# A minibinder on the strand edge of a thioesterase domain

The surface covered by this binder is an exposed β-strand edge, together with the helix and loops beside it. It belongs to a thioesterase domain-containing protein from Alphaproteobacteria, and it presents backbone hydrogen-bonding groups, nonpolar side chains and some charges.

Target sequence: MSQMTAAEANTFLSGAFKSSGNRSEVTLMEKGRAVVRLVADETHLRPGGYISGPTQMSLVDTVAYMAVMTLTGHEPMTVTSNLNINFLRPCIGPVVVADARVMKIGQALAVMDVDVRIEGAEKAASHAIVTYALPRKPEAGA

Starting minibinder, 87 residues: GERFRGSLTVPLPDPRSRGGRFRLMTVTVAEVDDEEERAWALGQMRDLLREFYRLSRDYPAAIAQLDAFAEEHGLITFAEYRAELAR

Modelled complex:
């Protein structure tokens, strides 16, 4: 069971960012998995209709954070230590979906696997591995 | 033939951090040898460089790494990026 619902996640996105252009929506929050959906507009596109690399990276940042919070609940002290993204093929809209799964979570680190693809596409446009540093918790007494 | 593949690893400011923390960013563009996909890959890397220059504007060491990568691959340099902003 997720420690955070999709409704709660969307509330955090709206409140935490004051973001005036954030049109992405969290559509799934399950234990160790989150999905974000974006209907692209001109701010997300390159000439030729390609979803830009920076847009894809922003989605990766967002969905990886959500995926961690399915396991930790709200955790504002989580910070990214590494983001490795591979751009595999052109991403041509109109709807892009980022899907993150937690591959490992320990006391100090969480590792997420993220696929970014056009909704309904068989192949991902980009793939990322995101590593977060987690705040340490006091060890339980003997 | 000539194939484009680019891989850049650079410490960049973490946009979620107010304390000036850096995160390690690795960006790889898949190897492409089709001319249309190569044009896409080059455009993609130019857009990423523009964003990375914007994030790194106060960090000369990060800019130097980005510039070296841009020069190696015939992409946009920080000077060219600044010239675009001045127009």
């Amino acid at each position: 069971m997720s420690q955070m619902t999709a409704a709660e996640a969307n509330t955090f996105l709206s409140g935490a960012f004051k973001s005036s252009g954030n049109r992405s929506e969290v559509t799934l929050m399950e234990k160790g998995r989150a999905v974000v959906r974006l209907v692209a507009d001109e701010t997300h596109l390159r000439p030729g209709g390609y979803i830009s690399g920076p847009t894809q990276m922003s989605l990766v940042d967002t969905v990886a954070y959500m995926a961690v919070m399915t396991l930790t609940g709200h955790e504002p002290m989580t910070v990214t230590s590494n983001l490795n993204i591979n751009f595999l093929r052109p991403c041509i809209g109109p709807v892009v979906v980022a899907d993150a799964r937690v591959m490992k979570i320990g006391q100090a680190l969480a590792v997420m696997d993220v696929d970014v693809r056009i909704e309904g596409a068989e192949k991902a446009a980009s793939h990322a591995i995101v590593t977060y540093a987690l705040p340490r918790k006091p060890e339980a007494g003997a | 033939g000539e194939r484009f593949r680019g891989s850049l690893t650079v410490p960049l400011p973490d946009p979620r951090s107010r304390g000036g923390r850096f995160r390690l960013m690795t960006v790889t563009v898949a190897e492409v040898d089709d001319e249309e996909e190569r044009a896409w890959a080059l455009g993609q890397m130019r857009d990423l460089l523009r964003e990375f220059y914007r994030l790194s504007r106060d960090y000369p060491a990060a800019i130097a790494q980005l510039d070296a990568f841009a020069e190696e691959h015939g992409l946009i340099t920080f000077a060219e990026y600044r010239a675009e902003l001045a127009r």

All structures here are computed, and every effect on binding is an estimate drawn from them, with no experimental test.

In the starting model, the binder's second strand pairs with the target strand, the backbones of L24, T26, T28 and the following loop residue A30 hydrogen-bonding along target S81 to F87. The binder's first helix lies alongside, with W40 against target Y50, F87, R89 and P90. Each design is made from the running best and compared with it. Target residues are always labeled as such, and all others belong to the binder.

## The helix facing target Y50 and P54

The first design carries Q44I, in the first helix, and predicted binding is stronger. Glutamine hydrogen-bonds to the backbone of target G53 and rests against target F87. Isoleucine gives up that bond but contacts both target Y50 and F87, suggesting that a branched hydrocarbon suits the space beside these rings. Elsewhere, R16 gains contact with target Y65, and M25 with target M57. This design becomes the running best.

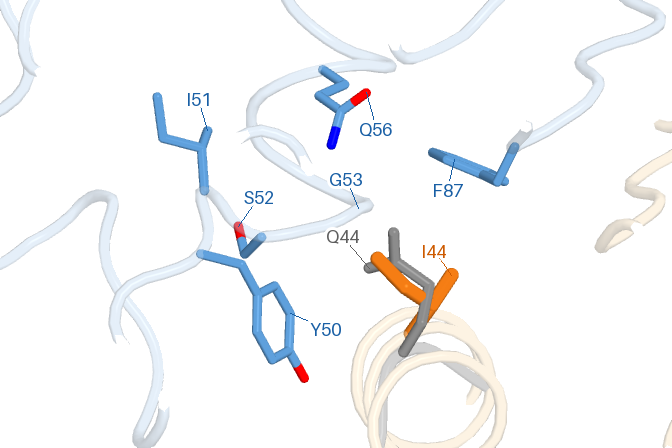
Q44I near target Y50, G53 and F87, with the old side chain in gray, the new one in orange and target residues in blue. Each close-up shows one of several predicted models, with close polar atoms joined by dashes; some don't hold up in repeat predictions, and the text doesn't count them.

G43Y and E51R, on the same helix, are together predicted to be very damaging. G43 only grazes target Y50, whereas tyrosine reaches target P47, and arginine lies more fully against target P54 than E51 does. However, I44 loses target Y50 and R16 loses target Y65. The added bulk may shift the binder at the expense of existing contacts, and neither mutation is kept.

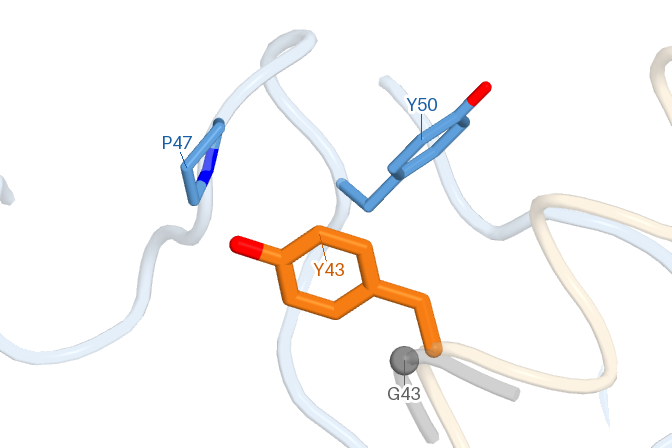
G43Y beside target P47 and Y50.

## The paired strand and the surface around target M57

Combining L24Y in the strand with F52S in the helix makes predicted binding much weaker. In the running best, the L24 backbone pairs with target S81 and L83, and the F52 ring covers target M57. The mutant cannot be placed reliably on the target, so its contacts offer no explanation. The pair is discarded.

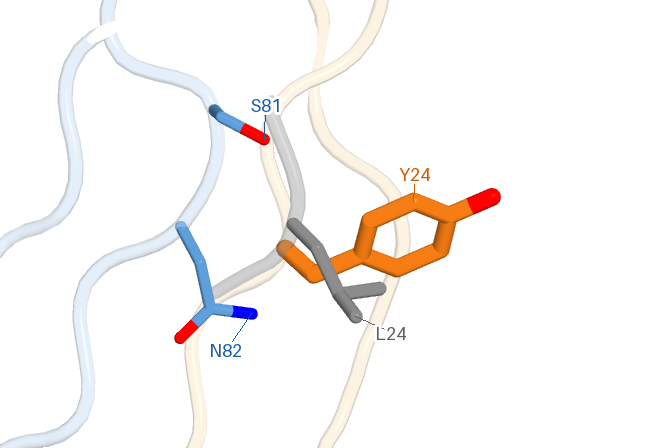
L24Y with target S81 and N82.

The next design, M25I in the strand with A30P in the loop beyond, is predicted to be advantageous. The contacts do not explain why. M25 sits against target M57 and L83, which isoleucine only brushes in this model. A30 hydrogen-bonds to target F87 and touches target L88, while proline, which has no backbone NH, meets both only lightly. β-branched residues favor strands and proline stiffens loops, so a better preorganized backbone is one possibility. Both mutations join the running best.

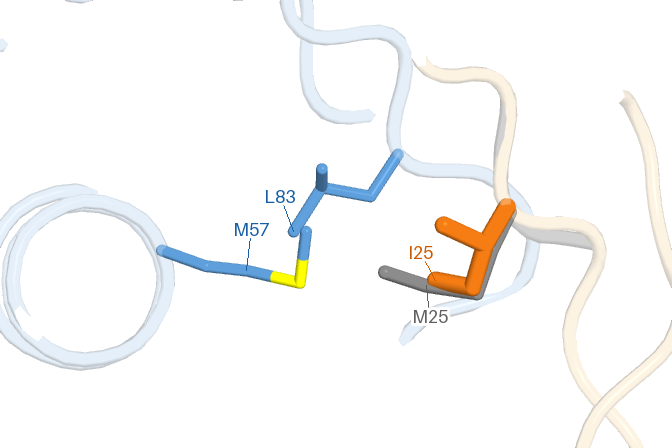
M25I next to target M57 and L83.

L24Y paired with F52I is predicted to be very harmful. Tyrosine preserves the backbone bonds to target S81 and L83, but isoleucine at 52 loses hold of target M57. Aromatic rings interact well with methionine, so removing the ring is a plausible cause, although a cost from Y24 cannot be excluded. The running best stands.

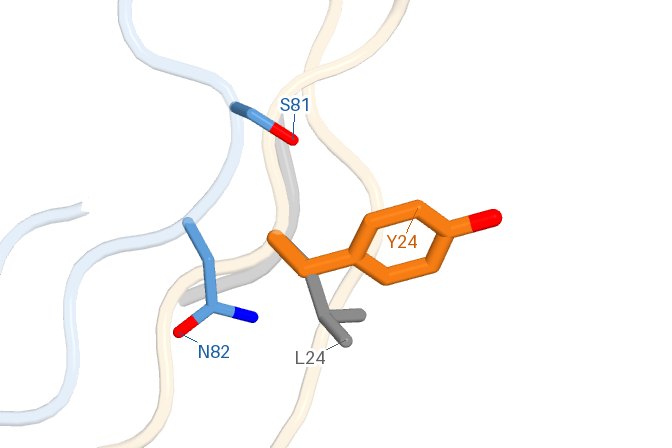
L24Y alongside target S81 and N82.

With I44F and E51W in the helix, predicted binding is far weaker. Phenylalanine keeps target F87 but trades target Y50 for target S52 and G53, and tryptophan adds target M57 to the contact E51 makes with target P54. P30 gains target L88, D47 loses target P54, and R50 moves away from the like charge of target R46. The large rings may seat the helix less well despite these gains, and both are dropped.

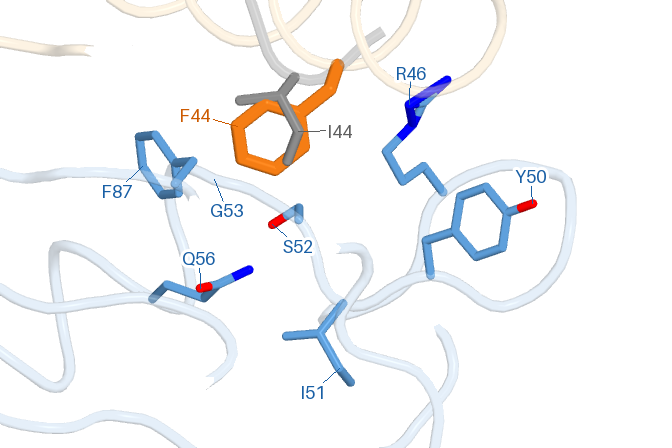
I44F among target Y50, S52, G53 and F87.

## The periphery and the ends of the interface

F4L, in a loop near the binder's N-terminus, is predicted to be harmless, with binding about unchanged. Neither side chain has a lasting contact with the target, which probably explains the indifference. The running best retains F4.

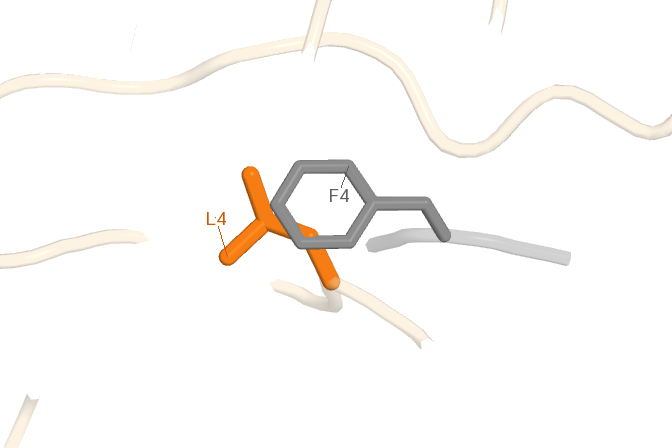
F4L, with no target residue close enough to be drawn.

R23S in the strand and L48I in the helix are predicted to be tolerated, without a gain. R23 forms a salt bridge with target D61 and lies along target T80 and S81. Serine touches only target T80, hydrogen-bonding to its backbone, but R16 takes over the salt bridge and may compensate. Isoleucine at 48 keeps leucine's contacts with target G53, P54 and F87 and adds target M57. The pair is not carried forward.

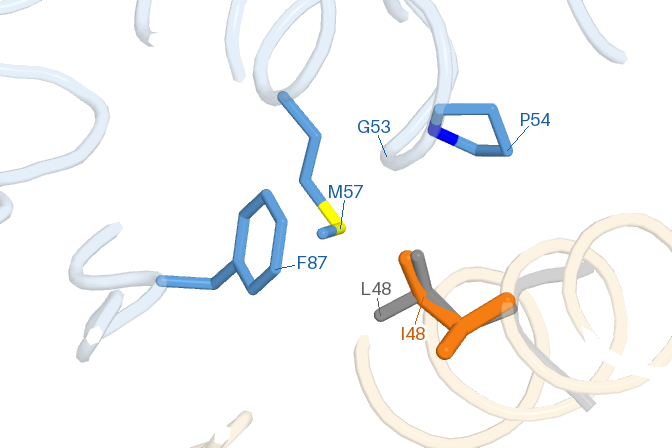
L48I facing target G53, P54, M57 and F87.

Predicted binding is weaker when L24A in the strand accompanies D47S in the helix. Alanine maintains the backbone pairing with target S81 and L83. Serine still touches target R46 and P54, but it cannot replace the salt bridge from D47 to target R46. The lost charge is a likely contributor, though alanine is also a poorer strand former than leucine. Neither mutation is adopted.

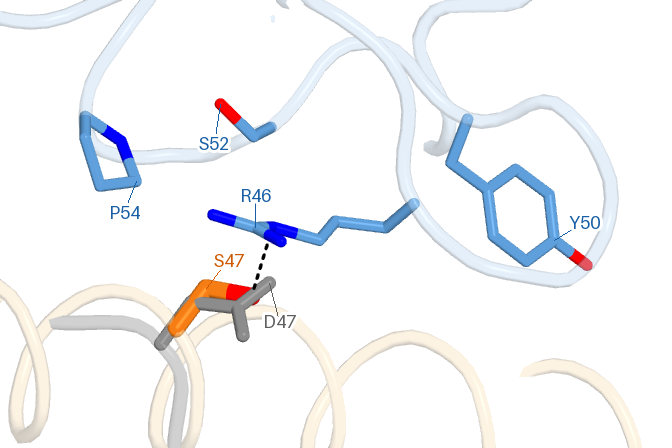
D47S near target R46 and P54.

## The nonpolar patch from target M57 to F87

The helix mutations L48F and F52M are predicted to be strongly damaging. Phenylalanine at 48 holds leucine's contacts with target G53, P54 and F87 and reaches target M57, while methionine at 52 loses that target residue. A ring at 48 may crowd the interface, or simply fail to substitute for one at 52. The running best is unchanged.

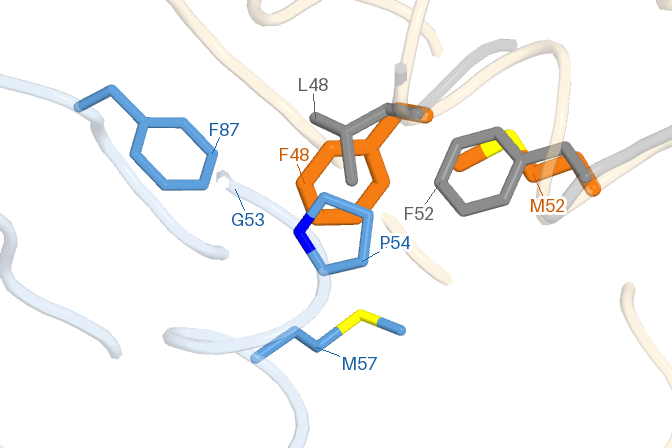
L48F and F52M with target G53, P54, M57 and F87.

V27Y, alone in the paired strand, makes predicted binding much weaker. Valine nestles against target I85 and F87, whereas the larger tyrosine only skims them. The site seems to suit a compact side chain, with a ring unable to settle into the same space. V27 stays.

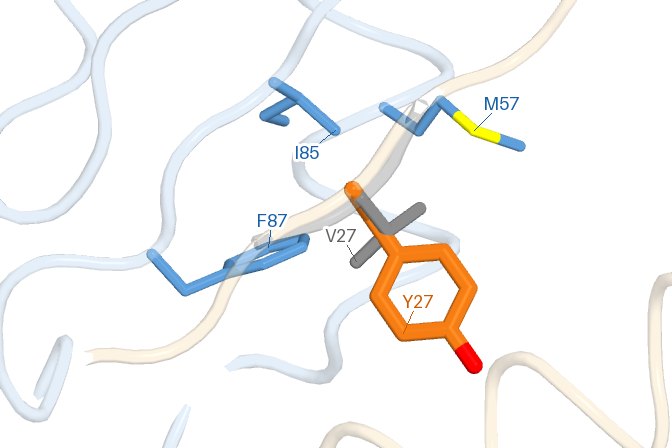
V27Y beside target M57, I85 and F87.

## The charged sites at target D61 and R46

Replacing two arginines, with R16M in the loop and R23I in the strand, is predicted to be harmful. Position 16 loses its contact with target Y65. Position 23 keeps target T80 but loses target S81 and the salt bridge to target D61, while R21 gains target V79. Unlike the R23S design, this one has no R16 to take over the bridge, which may account for the difference. It is set aside.

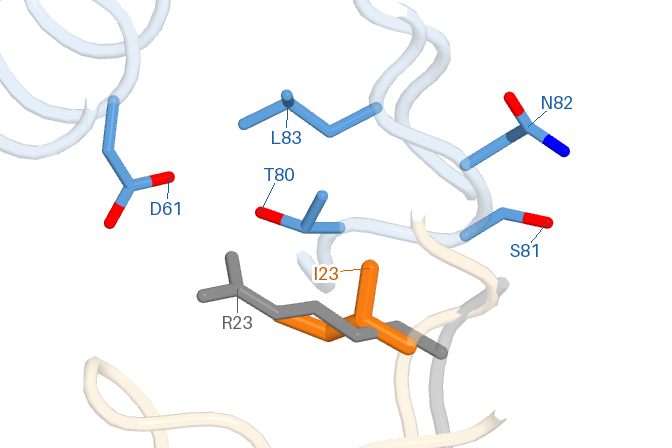
R23I near target D61, T80 and S81.

The single helix mutation D47L is predicted to be highly damaging. Leucine still touches target R46 but forms no salt bridge, and it loses target P54. I44 also loses target Y50. A new contact between R21 and target V79, and the separation of R50 from target R46, do not make up for this. Read alongside D47S, the result suggests that the negative charge matters, and D47 is retained.

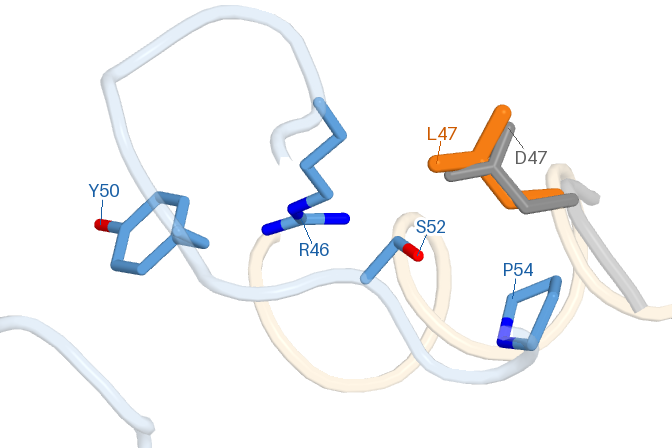
D47L with target R46, Y50 and P54.

## The surfaces around target T80 and F87

D14G in the loop, combined with I44F in the helix, gives weaker predicted binding. Glycine loses aspartate's glancing contacts with target V79 and T80. Phenylalanine again exchanges target Y50 for target S52 and G53, and D47 again loses target P54, although P15, I25 and P30 gain target D61, M57 and L88, respectively. The recurring pattern casts suspicion on F44, but no design tests it alone. Neither mutation is kept.

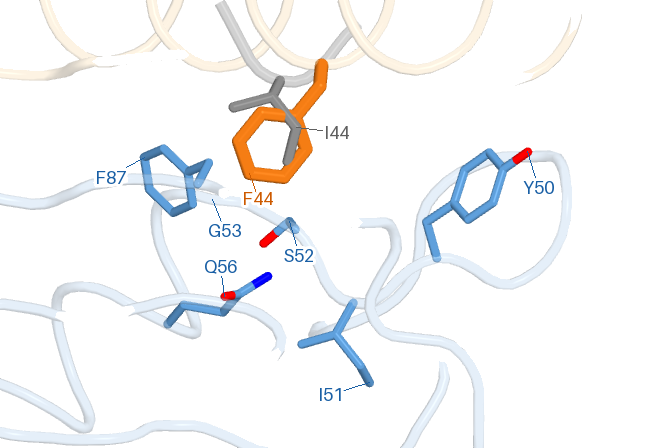
I44F beside target Y50, S52, G53 and F87.

G6I in the first strand and R23M in the second are predicted to be helpful. Position 6 makes no persistent target contact before or after, so any effect there is probably on the binder's own fold. Methionine stays against target T80 while giving up target S81 and D61, and R16 again picks up the salt bridge. I44 gains target G53, and V29 loses target F87. The credit cannot be divided, and both mutations enter the running best.

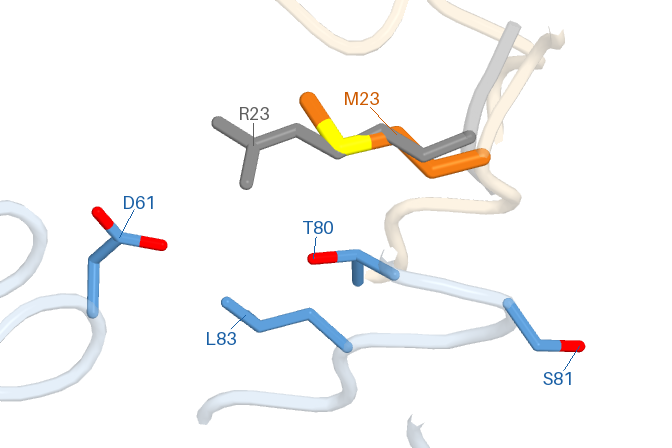
R23M among target D61, T80, S81 and L83.

With V27W in the paired strand, predicted binding is far weaker. Tryptophan keeps valine's contact with target F87 but loses target I85, and I44 comes away from target G53. L24, P30 and L48 gain target N82, L88 and M57, respectively, without rescuing the design. As with tyrosine, a large ring appears to fit poorly here, so valine remains.

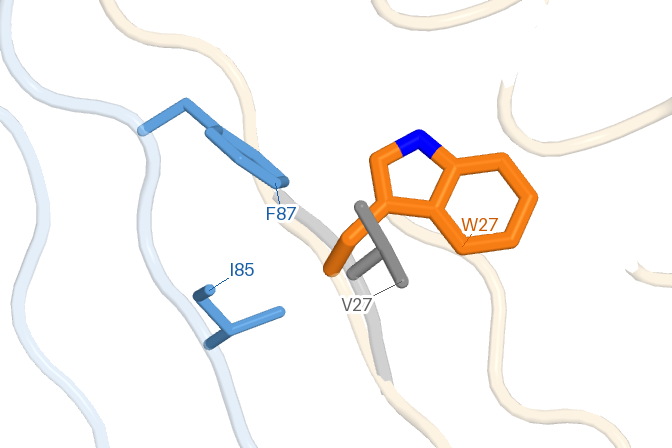
V27W next to target I85 and F87.

D14E in the loop and F52Y in the helix are predicted to be tolerated, leaving binding about the same. Glutamate preserves the hydrogen bond that D14 now makes to the backbone of target T80 and adds packing against target V79 and T80. Tyrosine meets target M57 more lightly than phenylalanine does. The effects may both be small or may cancel, and the running best does not change.

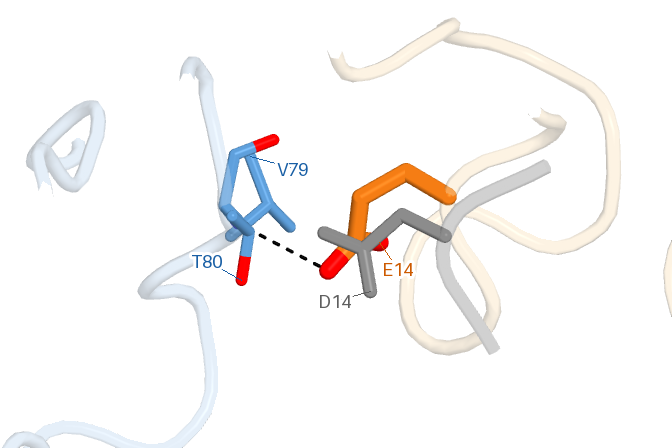
D14E near target V79 and T80.

## What this target wants from a binder

The best design overall carries G6I, R23M, M25I, A30P and Q44I. Its predicted binding is much stronger than that of the starting design, and its interface is modeled with confidence.

Final sequence: GERFRISLTVPLPDPRSRGGRFMLITVTVPEVDDEEERAWALGIMRDLLREFYRLSRDYPAAIAQLDAFAEEHGLITFAEYRAELAR

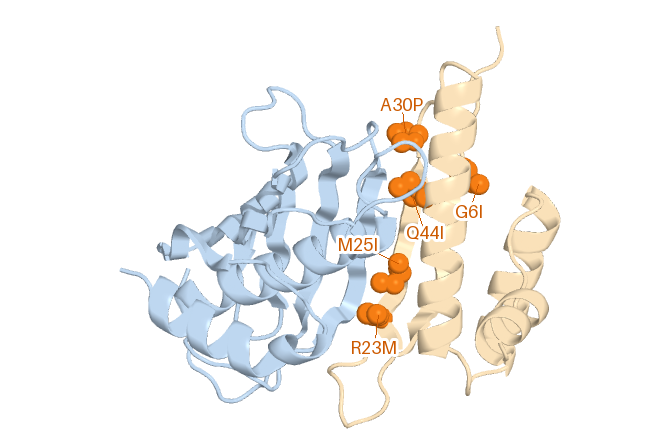
The final complex, with the target in pale blue, the binder in pale orange and side chains that differ from the start as orange spheres.

The predictions favor a strand whose backbone at positions 24, 26 and 28 pairs with target S81 to F87, with compact nonpolar side chains in between: I25 on target M57 and L83, and V27 on target I85 and F87. On the helix, they favor isoleucine at 44 against target Y50 and F87, an aliphatic residue such as leucine or isoleucine at 48, and probably an aromatic ring at 52, although 48 and 52 change only in combinations. W40 contributes broad contact but is never varied.

Around this nonpolar center, the models favor aspartate at 47 opposite target R46 and an arginine within reach of target D61. Position 23 can be uncharged when R16 fills that role. The changes to avoid are large rings at 27, loss of the charge at 47 and, on the less certain evidence of paired mutations, rings at 24, 43, 44 or 48, bulkier residues at 51, and removal of both R16 and R23. On this surface, a larger side chain often adds contacts while predicted binding weakens, so fit appears to matter more than size.